Sequence variants of a nanobody against a bacterial STAS/SEC14 domain-containing protein

The target was a bacterial STAS/SEC14 domain-containing protein, and the sequence used may represent a single domain of it. Its binding site comprised a β-strand and one face of a neighbouring helix. All structures and binding outcomes described here were computed, and none was measured experimentally.

Target sequence: MQGSVWVELSGGIVIARFRGEPTEALLRETQERVLVLLQDTTRRKVLYDALEMEPPSVELTLIQQQLSEEIHKIGVKVALLVPNSRLAYLSRLAFGAGNYRVFYNDLGEAIAWLMAD

Starting nanobody sequence: QLQLVETGGGLVKPGGSLRLSCVVSGFTLSRYAMAWVRQAPGKELEWVSTIITLSGRTYYEDSVRGRFTISTDNAKNTLYLQMSSLKPEDTAVYYCARVTAISNDSARVSDPWGQGTQVTVSS

Predicted complex (target, then binder):
Amino acid sequence: MQGSVWVELSGGIVIARFRGEPTEALLRETQERVLVLLQDTTRRKVLYDALEMEPPSVELTLIQQQLSEEIHKIGVKVALLVPNSRLAYLSRLAFGAGNYRVFYNDLGEAIAWLMAD
Amino acid sequence: QLQLVETGGGLVKPGGSLRLSCVVSGFTLSRYAMAWVRQAPGKELEWVSTIITLSGRTYYEDSVRGRFTISTDNAKNTLYLQMSSLKPEDTAVYYCARVTAISNDSARVSDPWGQGTQVTVSS
């Protein structure tokens, strides 16, 4: 399935929801959308919803790791919502330098943790 | 106070062109994602195009791709929509607005927006 992403600002949280096969172009577009919508909030909280995302290659994961450095530098708290341990592992590789936490199939817990400051 | 003023609409024959302008005050256009949306009589609001002003990346609804061009002039704090090859189904009131959700084929926009500018495409 060709990959897509919906990025929205909702309740002070920027939410990026992936579906299908990720590409480098999709990851870079997602980063632009996240950063621009963060301008409309002071909360600096992002949820990446990967429940419907096909597993990225290691190469794409390393690209996300580079992109994540910009997110880490501005102090954003990040929740990763994943369907399985493979995506959890890749998410930890991509976001491991920052303020993040991985959640399995549990949107409510992810939101609660993001809002707990 | 946030204010968006749309201008440039009018009556045009099929195949014609118009350039819409949206002059923004109360915030700096270049920091945000902006969109054009439209509403035809008796229809729901329809997304037309989005620009992420800082990067210049643009998105278009399928029916306008290749005919419409969204752009900005940051020095004038103004958003544009260049419309060409206009069709009767483009008849609508056009509004500009800030974006709160972005995808390749849609967007969600927030209040406020202006009174809009009427585009009528008729033979």
């Amino acid at each position: 399935m060709q990959g897509s992403v919906w990025v929205e600002l909702s309740g002070g949280i920027v939410i990026a929801r992936f579906r299908g096969e990720p590409t480098e172009a999709l990851l870079r577009e997602t980063q632009e959308r996240v950063l621009v919508l963060l301008q409309d909030t002071t909360r600096r909280k992002v949820l990446y919803d990967a429940l419907e995302m096909e597993p990225p290659s290691v190469e794409l994961t390393l690209i996300q790791q580079q992109l994540s450095e910009e997110i880490h530098k501005i102090g954003v708290k990040v929740a990763l919502l994943v369907p399985n341990s493979r995506l959890a592992y890749l998410s930890r590789l991509a976001f491991g330098a920052g303020n993040y936490r991985v959640f399995y199939n549990d949107l409510g817990e992810a939101i609660a943790w993001l809002m707990a400051d | 106070q946030l204010q968006l003023v749309e201008t440039g609409g009018g009556l045009v024959k099929p195949g014609g062109s118009l350039r819409l302008s949206c002059v923004v005050s109360g915030f700096t256009l270049s920091r945000y994602a902006m969109a054009w949306v439209r509403q035809a009589p008796g229809k729901e609001l329809e997304w037309v195009s989005t620009i992420i002003t800082l990067s210049g990346r643009t998105y278009y609804e399928d029916s306008v791709r290749g005919r419409f061009t969204i752009s900005t002039d940051n020095a004038k704090n103004t958003l544009y929509l260049q419309m060409s090859s206009l069709k009767p189904e483009d008849t609508a009131v056009y509004y500009c607005a800030r974006v709160t959700a972005i995808s390749n084929d849609s967007a969600r926009v927030s209040d406020p927006w202006g009174q809009g500018t009427q585009v009528t495409v008729s033979s």

Residues were numbered sequentially along each chain, without an antibody numbering scheme. On the target, the strand portion of the site ran from Val5 to Leu9, and the helix presented Glu29, Glu32, Arg33, Val36, Leu37, Gln39 and Asp40. The nanobody's CDR1 and CDR2 loops faced the helix, while CDR3 reached both elements. A script generated each candidate by mutating the incumbent, the best design up to that point.

The first candidate carried A101L in CDR3, where the binder's Ala101 rested against target Trp6 and Glu8. Predicted affinity decreased sharply, and the starting design remained the incumbent. No reliable bound arrangement emerged, which suggested that there was too little room beside the strand for a leucine.

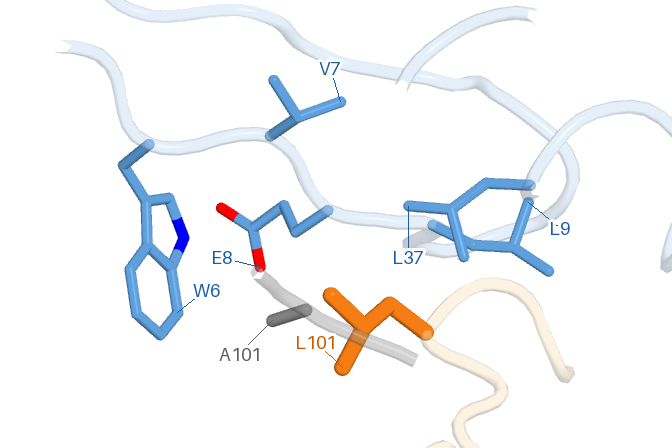
A101L superposed on the earlier design's pose, with the old side chain in gray, the new one in orange and target Trp6 to Leu9 and Leu37 in blue. The close-ups each come from a single predicted structure, whose polar contacts are dashed; the text counts only contacts that most of the models share.

In Y32K/N104Q, the mutations fell on CDR1 Tyr32, which lay against target Gln39 and Asp40, and CDR3 Asn104, which hydrogen-bonded to target Arg33. Predicted affinity increased, making this candidate the incumbent. Lys32 formed a salt bridge with Asp40, whereas Gln104 only grazed Arg33. Binder Arg98 lost its own bridge to Asp40, and binder Ile102 its backbone hydrogen bond to Arg33. The new charge pair may have outweighed these losses, although neither mutation was tested alone.

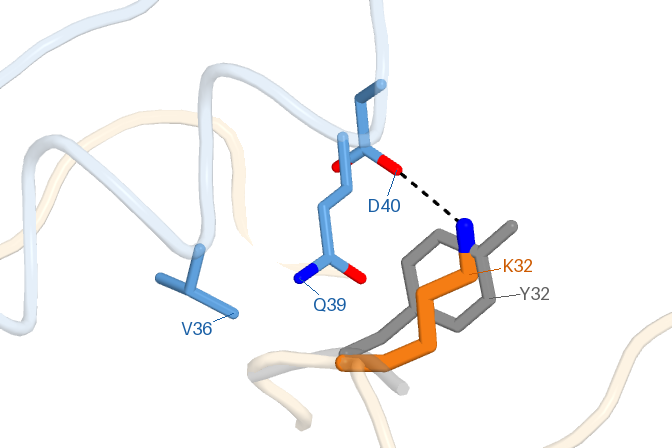
Y32K beside target Val36, Gln39 and Asp40.

S106W replaced a CDR3 serine that had only marginal contact with target Trp6. A large decrease in predicted affinity followed, and the mutation was discarded. The nanobody could not be placed with confidence, perhaps because the bulky indole crowded the target or distorted the loop.

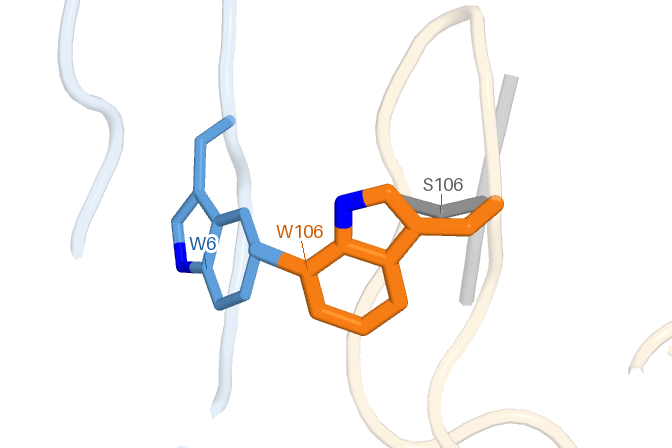
S106W beside target Trp6.

The pair A101G/R108N shortened two CDR3 side chains. Ala101 lay against target Trp6 and Glu8, while Arg108 contacted Trp6, formed a salt bridge with Glu8 and hydrogen-bonded to the Leu9 backbone. Predicted affinity was essentially unchanged, so the incumbent stood. Gly101 brushed the strand, and Asn108 kept only the Trp6 contact. Either the lost interactions mattered little or the two mutations offset each other.

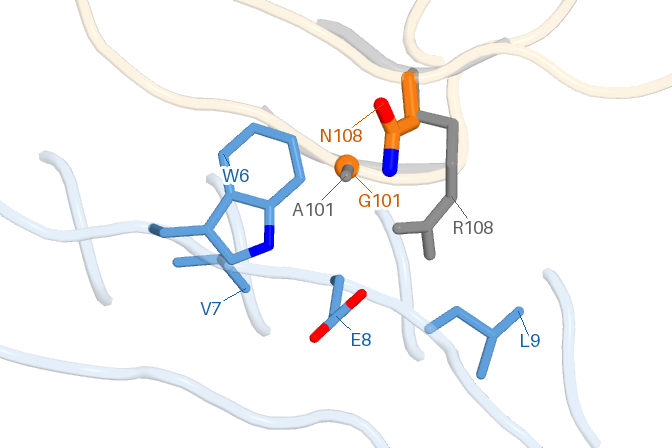
A101G/R108N with target Trp6, Val7, Glu8 and Leu9.

With A107F, an aromatic ring replaced a CDR3 alanine that scarcely reached target Trp6. Predicted affinity decreased steeply, and the candidate was set aside. There was no dependable complex to explain the result, though the loop may have needed a small residue here to hold its shape.

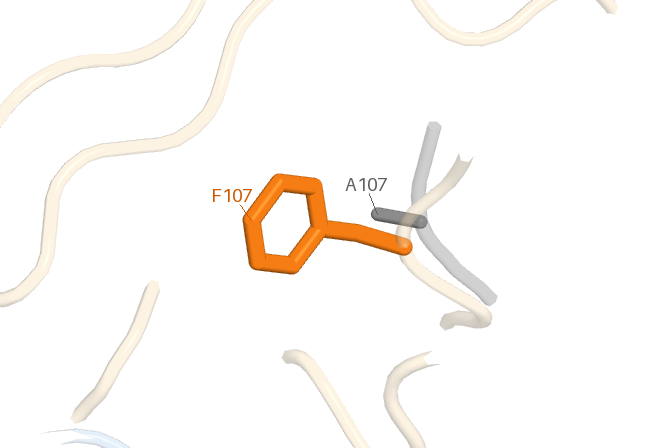
A107F superposed on the earlier design's pose.

T100S altered a CDR3 residue whose backbone hydrogen-bonded to that of target Leu9. It left predicted affinity about the same and was not adopted. Ser100 preserved the bond, consistent with a main-chain interaction that had little need of the threonine methyl group.

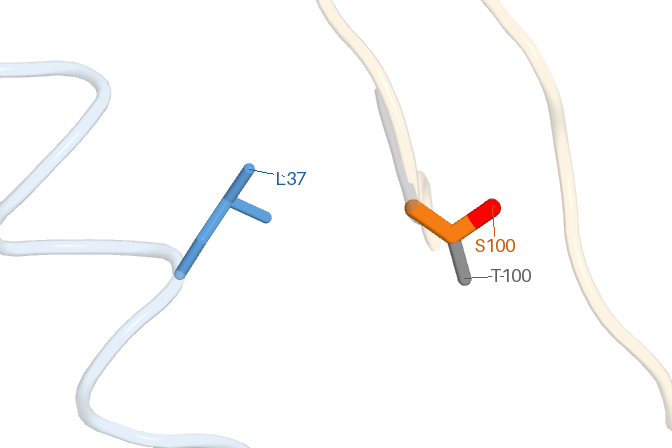
T100S near target Leu37.

R31V/Q104N changed CDR1 Arg31, in light contact with target Val36 and Gln39, and reverted CDR3 Gln104, in light contact with target Arg33. No appreciable change in predicted affinity resulted, and the incumbent was kept. Val31 remained peripheral, while Asn104 and the backbone of binder Ile102 both regained hydrogen bonds to Arg33. These bonds apparently added little, unless the valine masked a benefit.

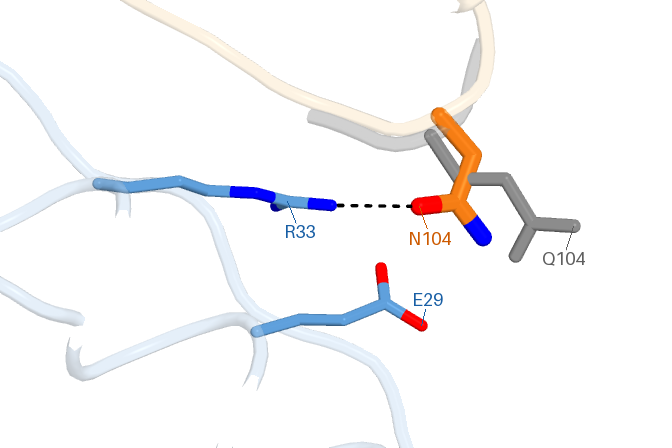
Q104N with target Glu29 and Arg33.

The next candidate, V99D, put an acid in place of a CDR3 valine that just reached target Leu37 and Asp40. Predicted affinity decreased greatly, so the valine stayed. No trustworthy binding geometry was obtained. A carboxylate here would plausibly be repelled by Asp40 and be costly to shield from water near Leu37.

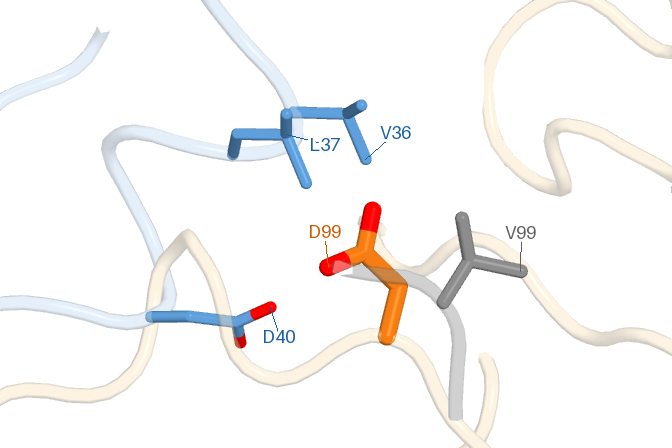
V99D superposed on the earlier design's pose, with target Val36, Leu37 and Asp40.

R57K/S103Q involved CDR2 Arg57, which lay along target Glu29 and Glu32 and formed salt bridges with both, and CDR3 Ser103, which sat against target Trp6. The pair produced a large decrease in predicted affinity and was rejected. The bound arrangement was uncertain. Since lysine retained the positive charge, crowding of Trp6 by the longer glutamine was a reasonable suspicion, but the two effects could not be separated.

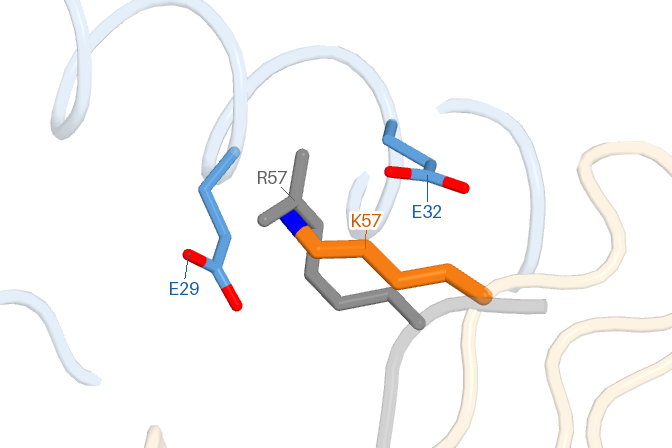
R57K with target Glu29 and Glu32.

Both mutations in I52E/Y59F lay in CDR2. Ile52 covered target Val36, and Tyr59 leaned on target Arg33 while hydrogen-bonding to it and to Glu29. Predicted affinity decreased sharply, leaving the incumbent in place. No convincing complex formed in the model. Either mutation could have been responsible, as one brought charge onto a hydrophobic patch and the other removed a hydrogen-bonding hydroxyl.

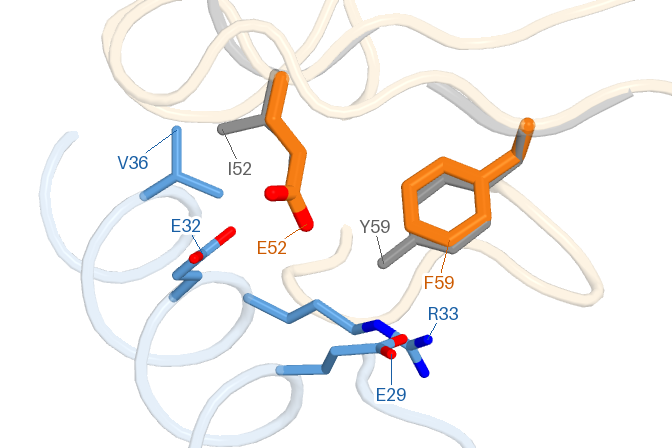
I52E/Y59F superposed on the earlier design's pose, with target Glu29, Glu32, Arg33 and Val36.

R31Y/R57Y substituted tyrosine for two binder arginines, Arg31 at the fringe of target Val36 and Gln39, and Arg57 paired with target Glu29 and Glu32. Predicted affinity held roughly steady, and neither mutation was retained. Tyr31 stayed at the fringe, and Tyr57 lay against both glutamates without salt bridges. Binder Ser55 exchanged its hydrogen bond to Glu32 for simple packing. Covering the glutamates may therefore have mattered more than matching their charge.

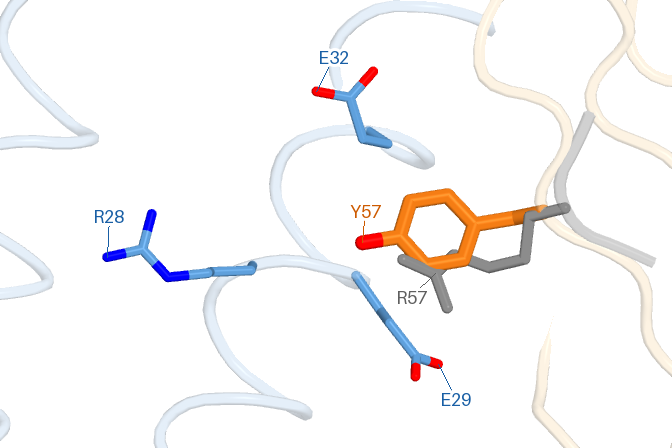
R57Y with target Arg28, Glu29 and Glu32.

I102F enlarged a CDR3 residue that rested on target Arg33 and shared a backbone hydrogen bond with target Val7. The candidate roughly matched the incumbent in predicted affinity and did not replace it. Phe102 kept both contacts and also reached target Val36 and Leu37, but hydrogen bonds from binder Tyr59 to Glu29 and from binder Arg108 to the Leu9 backbone disappeared. The added hydrophobic contact may have been cancelled by these losses.

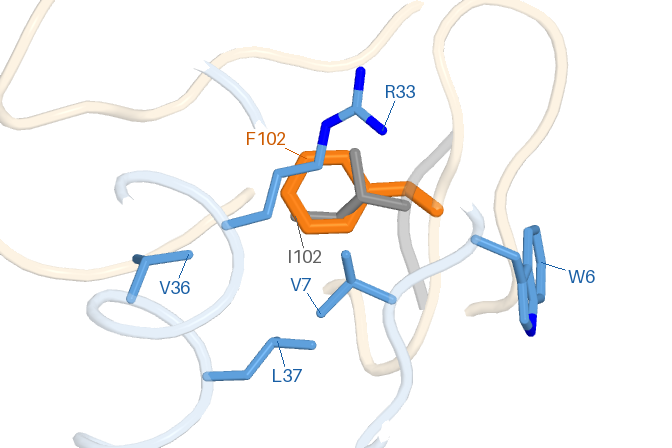
I102F among target Trp6, Val7, Arg33, Val36 and Leu37.

V99P returned to the CDR3 valine that lightly touched target Leu37 and Asp40. Predicted affinity increased, and the proline joined Y32K/N104Q in the incumbent. Pro99 made equally slight contact, but the adjacent Arg98 recovered its salt bridge with target Asp40. Because proline restricts the backbone, it may have acted by holding the loop in a suitable conformation.

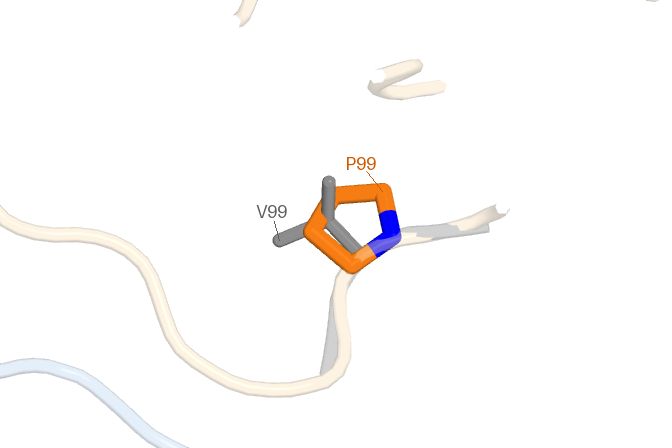
V99P in close-up.

A101G was then made alone, removing the CDR3 methyl group that lay against target Trp6 and Glu8. The result was an increase in predicted affinity, and the mutation was carried forward. Gly101 only skimmed Trp6, Val7 and Glu8, while binder Arg108 gained packing against Glu8. Together with the leucine result, this suggested a tight space best suited to the smallest residue. It also raised the possibility that glycine had earlier compensated for a cost of R108N.

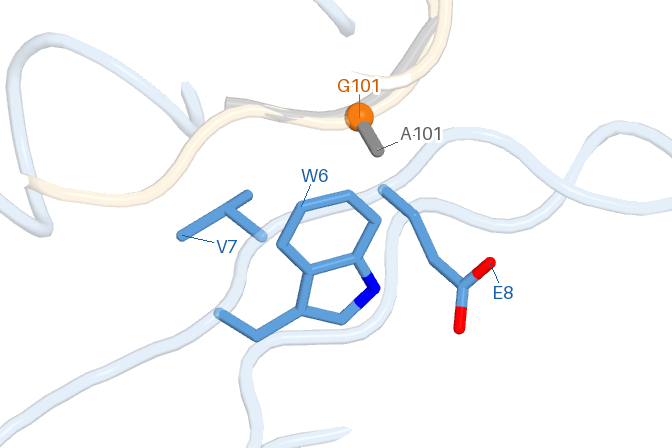
A101G with target Trp6, Val7 and Glu8.

K32A/A107W replaced the CDR1 lysine bridged to target Asp40 and the CDR3 alanine at the edge of target Trp6. Predicted affinity decreased by a wide margin, and the pair was dropped. The nanobody's position was poorly defined. Loss of the salt bridge may have contributed, but the earlier A107F result suggested that a large ring at position 107 could have sufficed.

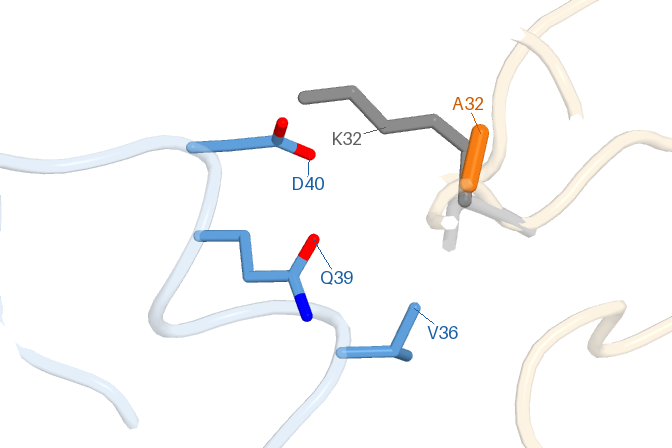
K32A superposed on the earlier design's pose, with target Val36, Gln39 and Asp40.

In S55D, the mutation fell on a CDR2 serine that touched and hydrogen-bonded to target Glu32. A steep decrease in predicted affinity ruled the candidate out. Asp55 still lay against Glu32, placing two negative charges close together, and binder Ala33 lost its packing against target Val36. Repulsion in place of a hydrogen bond was the likely cause.

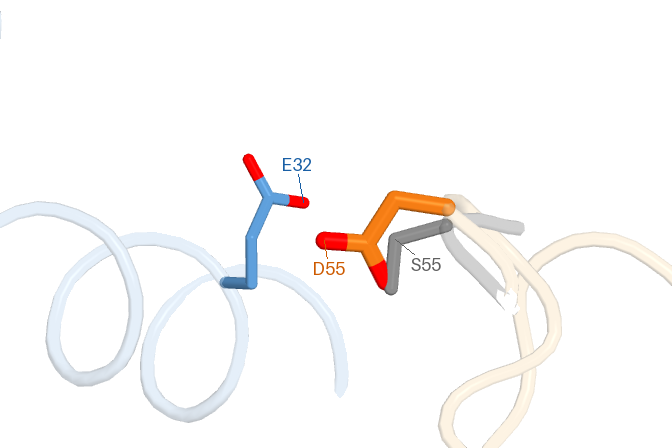
S55D beside target Glu32.

R108F replaced the CDR3 arginine that lay across target Trp6 and Glu8, paired with the charge of Glu8 and hydrogen-bonded to the Leu9 backbone. Predicted affinity decreased greatly, and the arginine was kept. No reliable complex was obtained. Phenylalanine could supply neither polar interaction, but Asn108 had also lacked them and was tolerated alongside A101G, so the ring's bulk or hydrophobicity probably contributed.

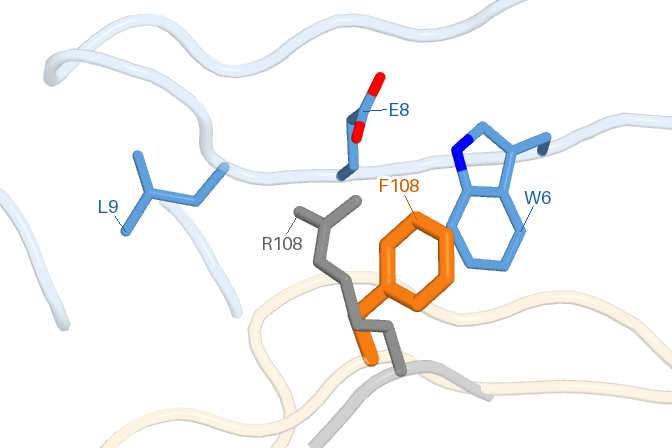
R108F superposed on the earlier design's pose, with target Trp6, Glu8 and Leu9.

I102L exchanged CDR3 Ile102 for its isomer. The isoleucine contacted target Arg33 and Leu37 and bonded through its backbone to target Val7. Predicted affinity decreased, and the incumbent stood. Leu102 retained the backbone bond and the Arg33 contact but no longer packed against Leu37, and binder Arg108 lost its hydrogen bond to Leu9. Leucine's branching seemed to fit this space less well than either isoleucine or phenylalanine.

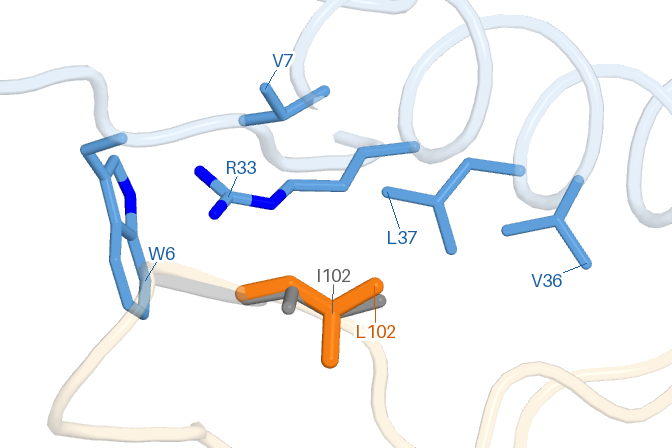
I102L among target Trp6, Val7, Arg33, Val36 and Leu37.

R57I placed a hydrophobic residue where CDR2 Arg57 lay against target Glu29 and Glu32 and bridged their charges. Predicted affinity changed little, and the mutation was not adopted. Ile57 still contacted both glutamates, although the salt bridges and the hydrogen bond from binder Ser55 to Glu32 were lost. As with tyrosine, the charge appeared dispensable, possibly because salt bridges exposed to water often yield little net energy.

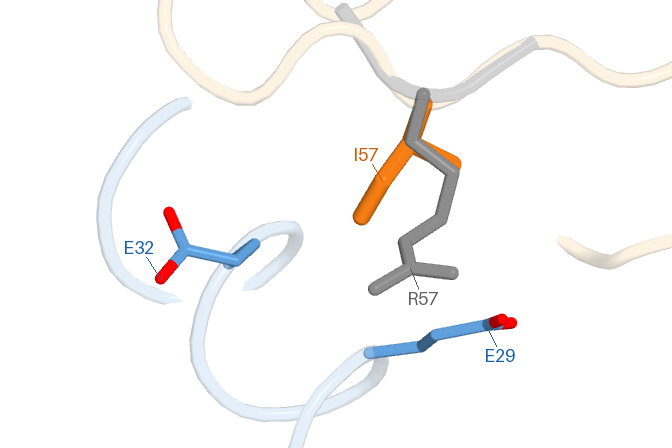
R57I with target Glu29 and Glu32.

The best design overall carried Y32K/V99P/A101G/N104Q. Its predicted affinity was far higher than that of the starting nanobody, although its interface was modelled with only moderate confidence.

Final nanobody sequence: QLQLVETGGGLVKPGGSLRLSCVVSGFTLSRKAMAWVRQAPGKELEWVSTIITLSGRTYYEDSVRGRFTISTDNAKNTLYLQMSSLKPEDTAVYYCARPTGISQDSARVSDPWGQGTQVTVSS

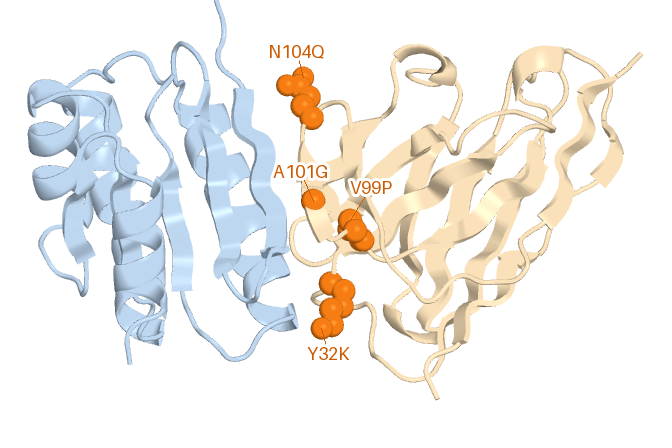
The whole final complex, with the target in pale blue, the binder in pale orange and the side chains that differ from the start as orange spheres.

Along the target strand, the predictions favoured a CDR3 whose backbone at positions 100 and 102 paired with Leu9 and Val7. In the binder, they preferred proline at 99 and glycine at 101, and accepted threonine or serine at 100 and isoleucine or phenylalanine at 102. Arginine at 108 was the best-supported partner for target Glu8, and the small binder residues Ser103, Ser106 and Ala107 suited the surroundings of target Trp6.

Along the helix, the favoured designs met target Asp40 with the positive charges of Lys32 and Arg98, covered target Val36 with the nonpolar Ala33 and Ile52, and offered hydroxyls from Ser55 to target Glu32 and from Tyr59 to target Glu29 and Arg33. Binder positions 31 and 57 tolerated uncharged replacements. The predictions disfavoured acids at 55 and 99, leucine at 101 and 102, and aromatic rings at 106, 107 and 108. I52E/Y59F and R57K/S103Q were also best avoided, although each was assessed only as a pair.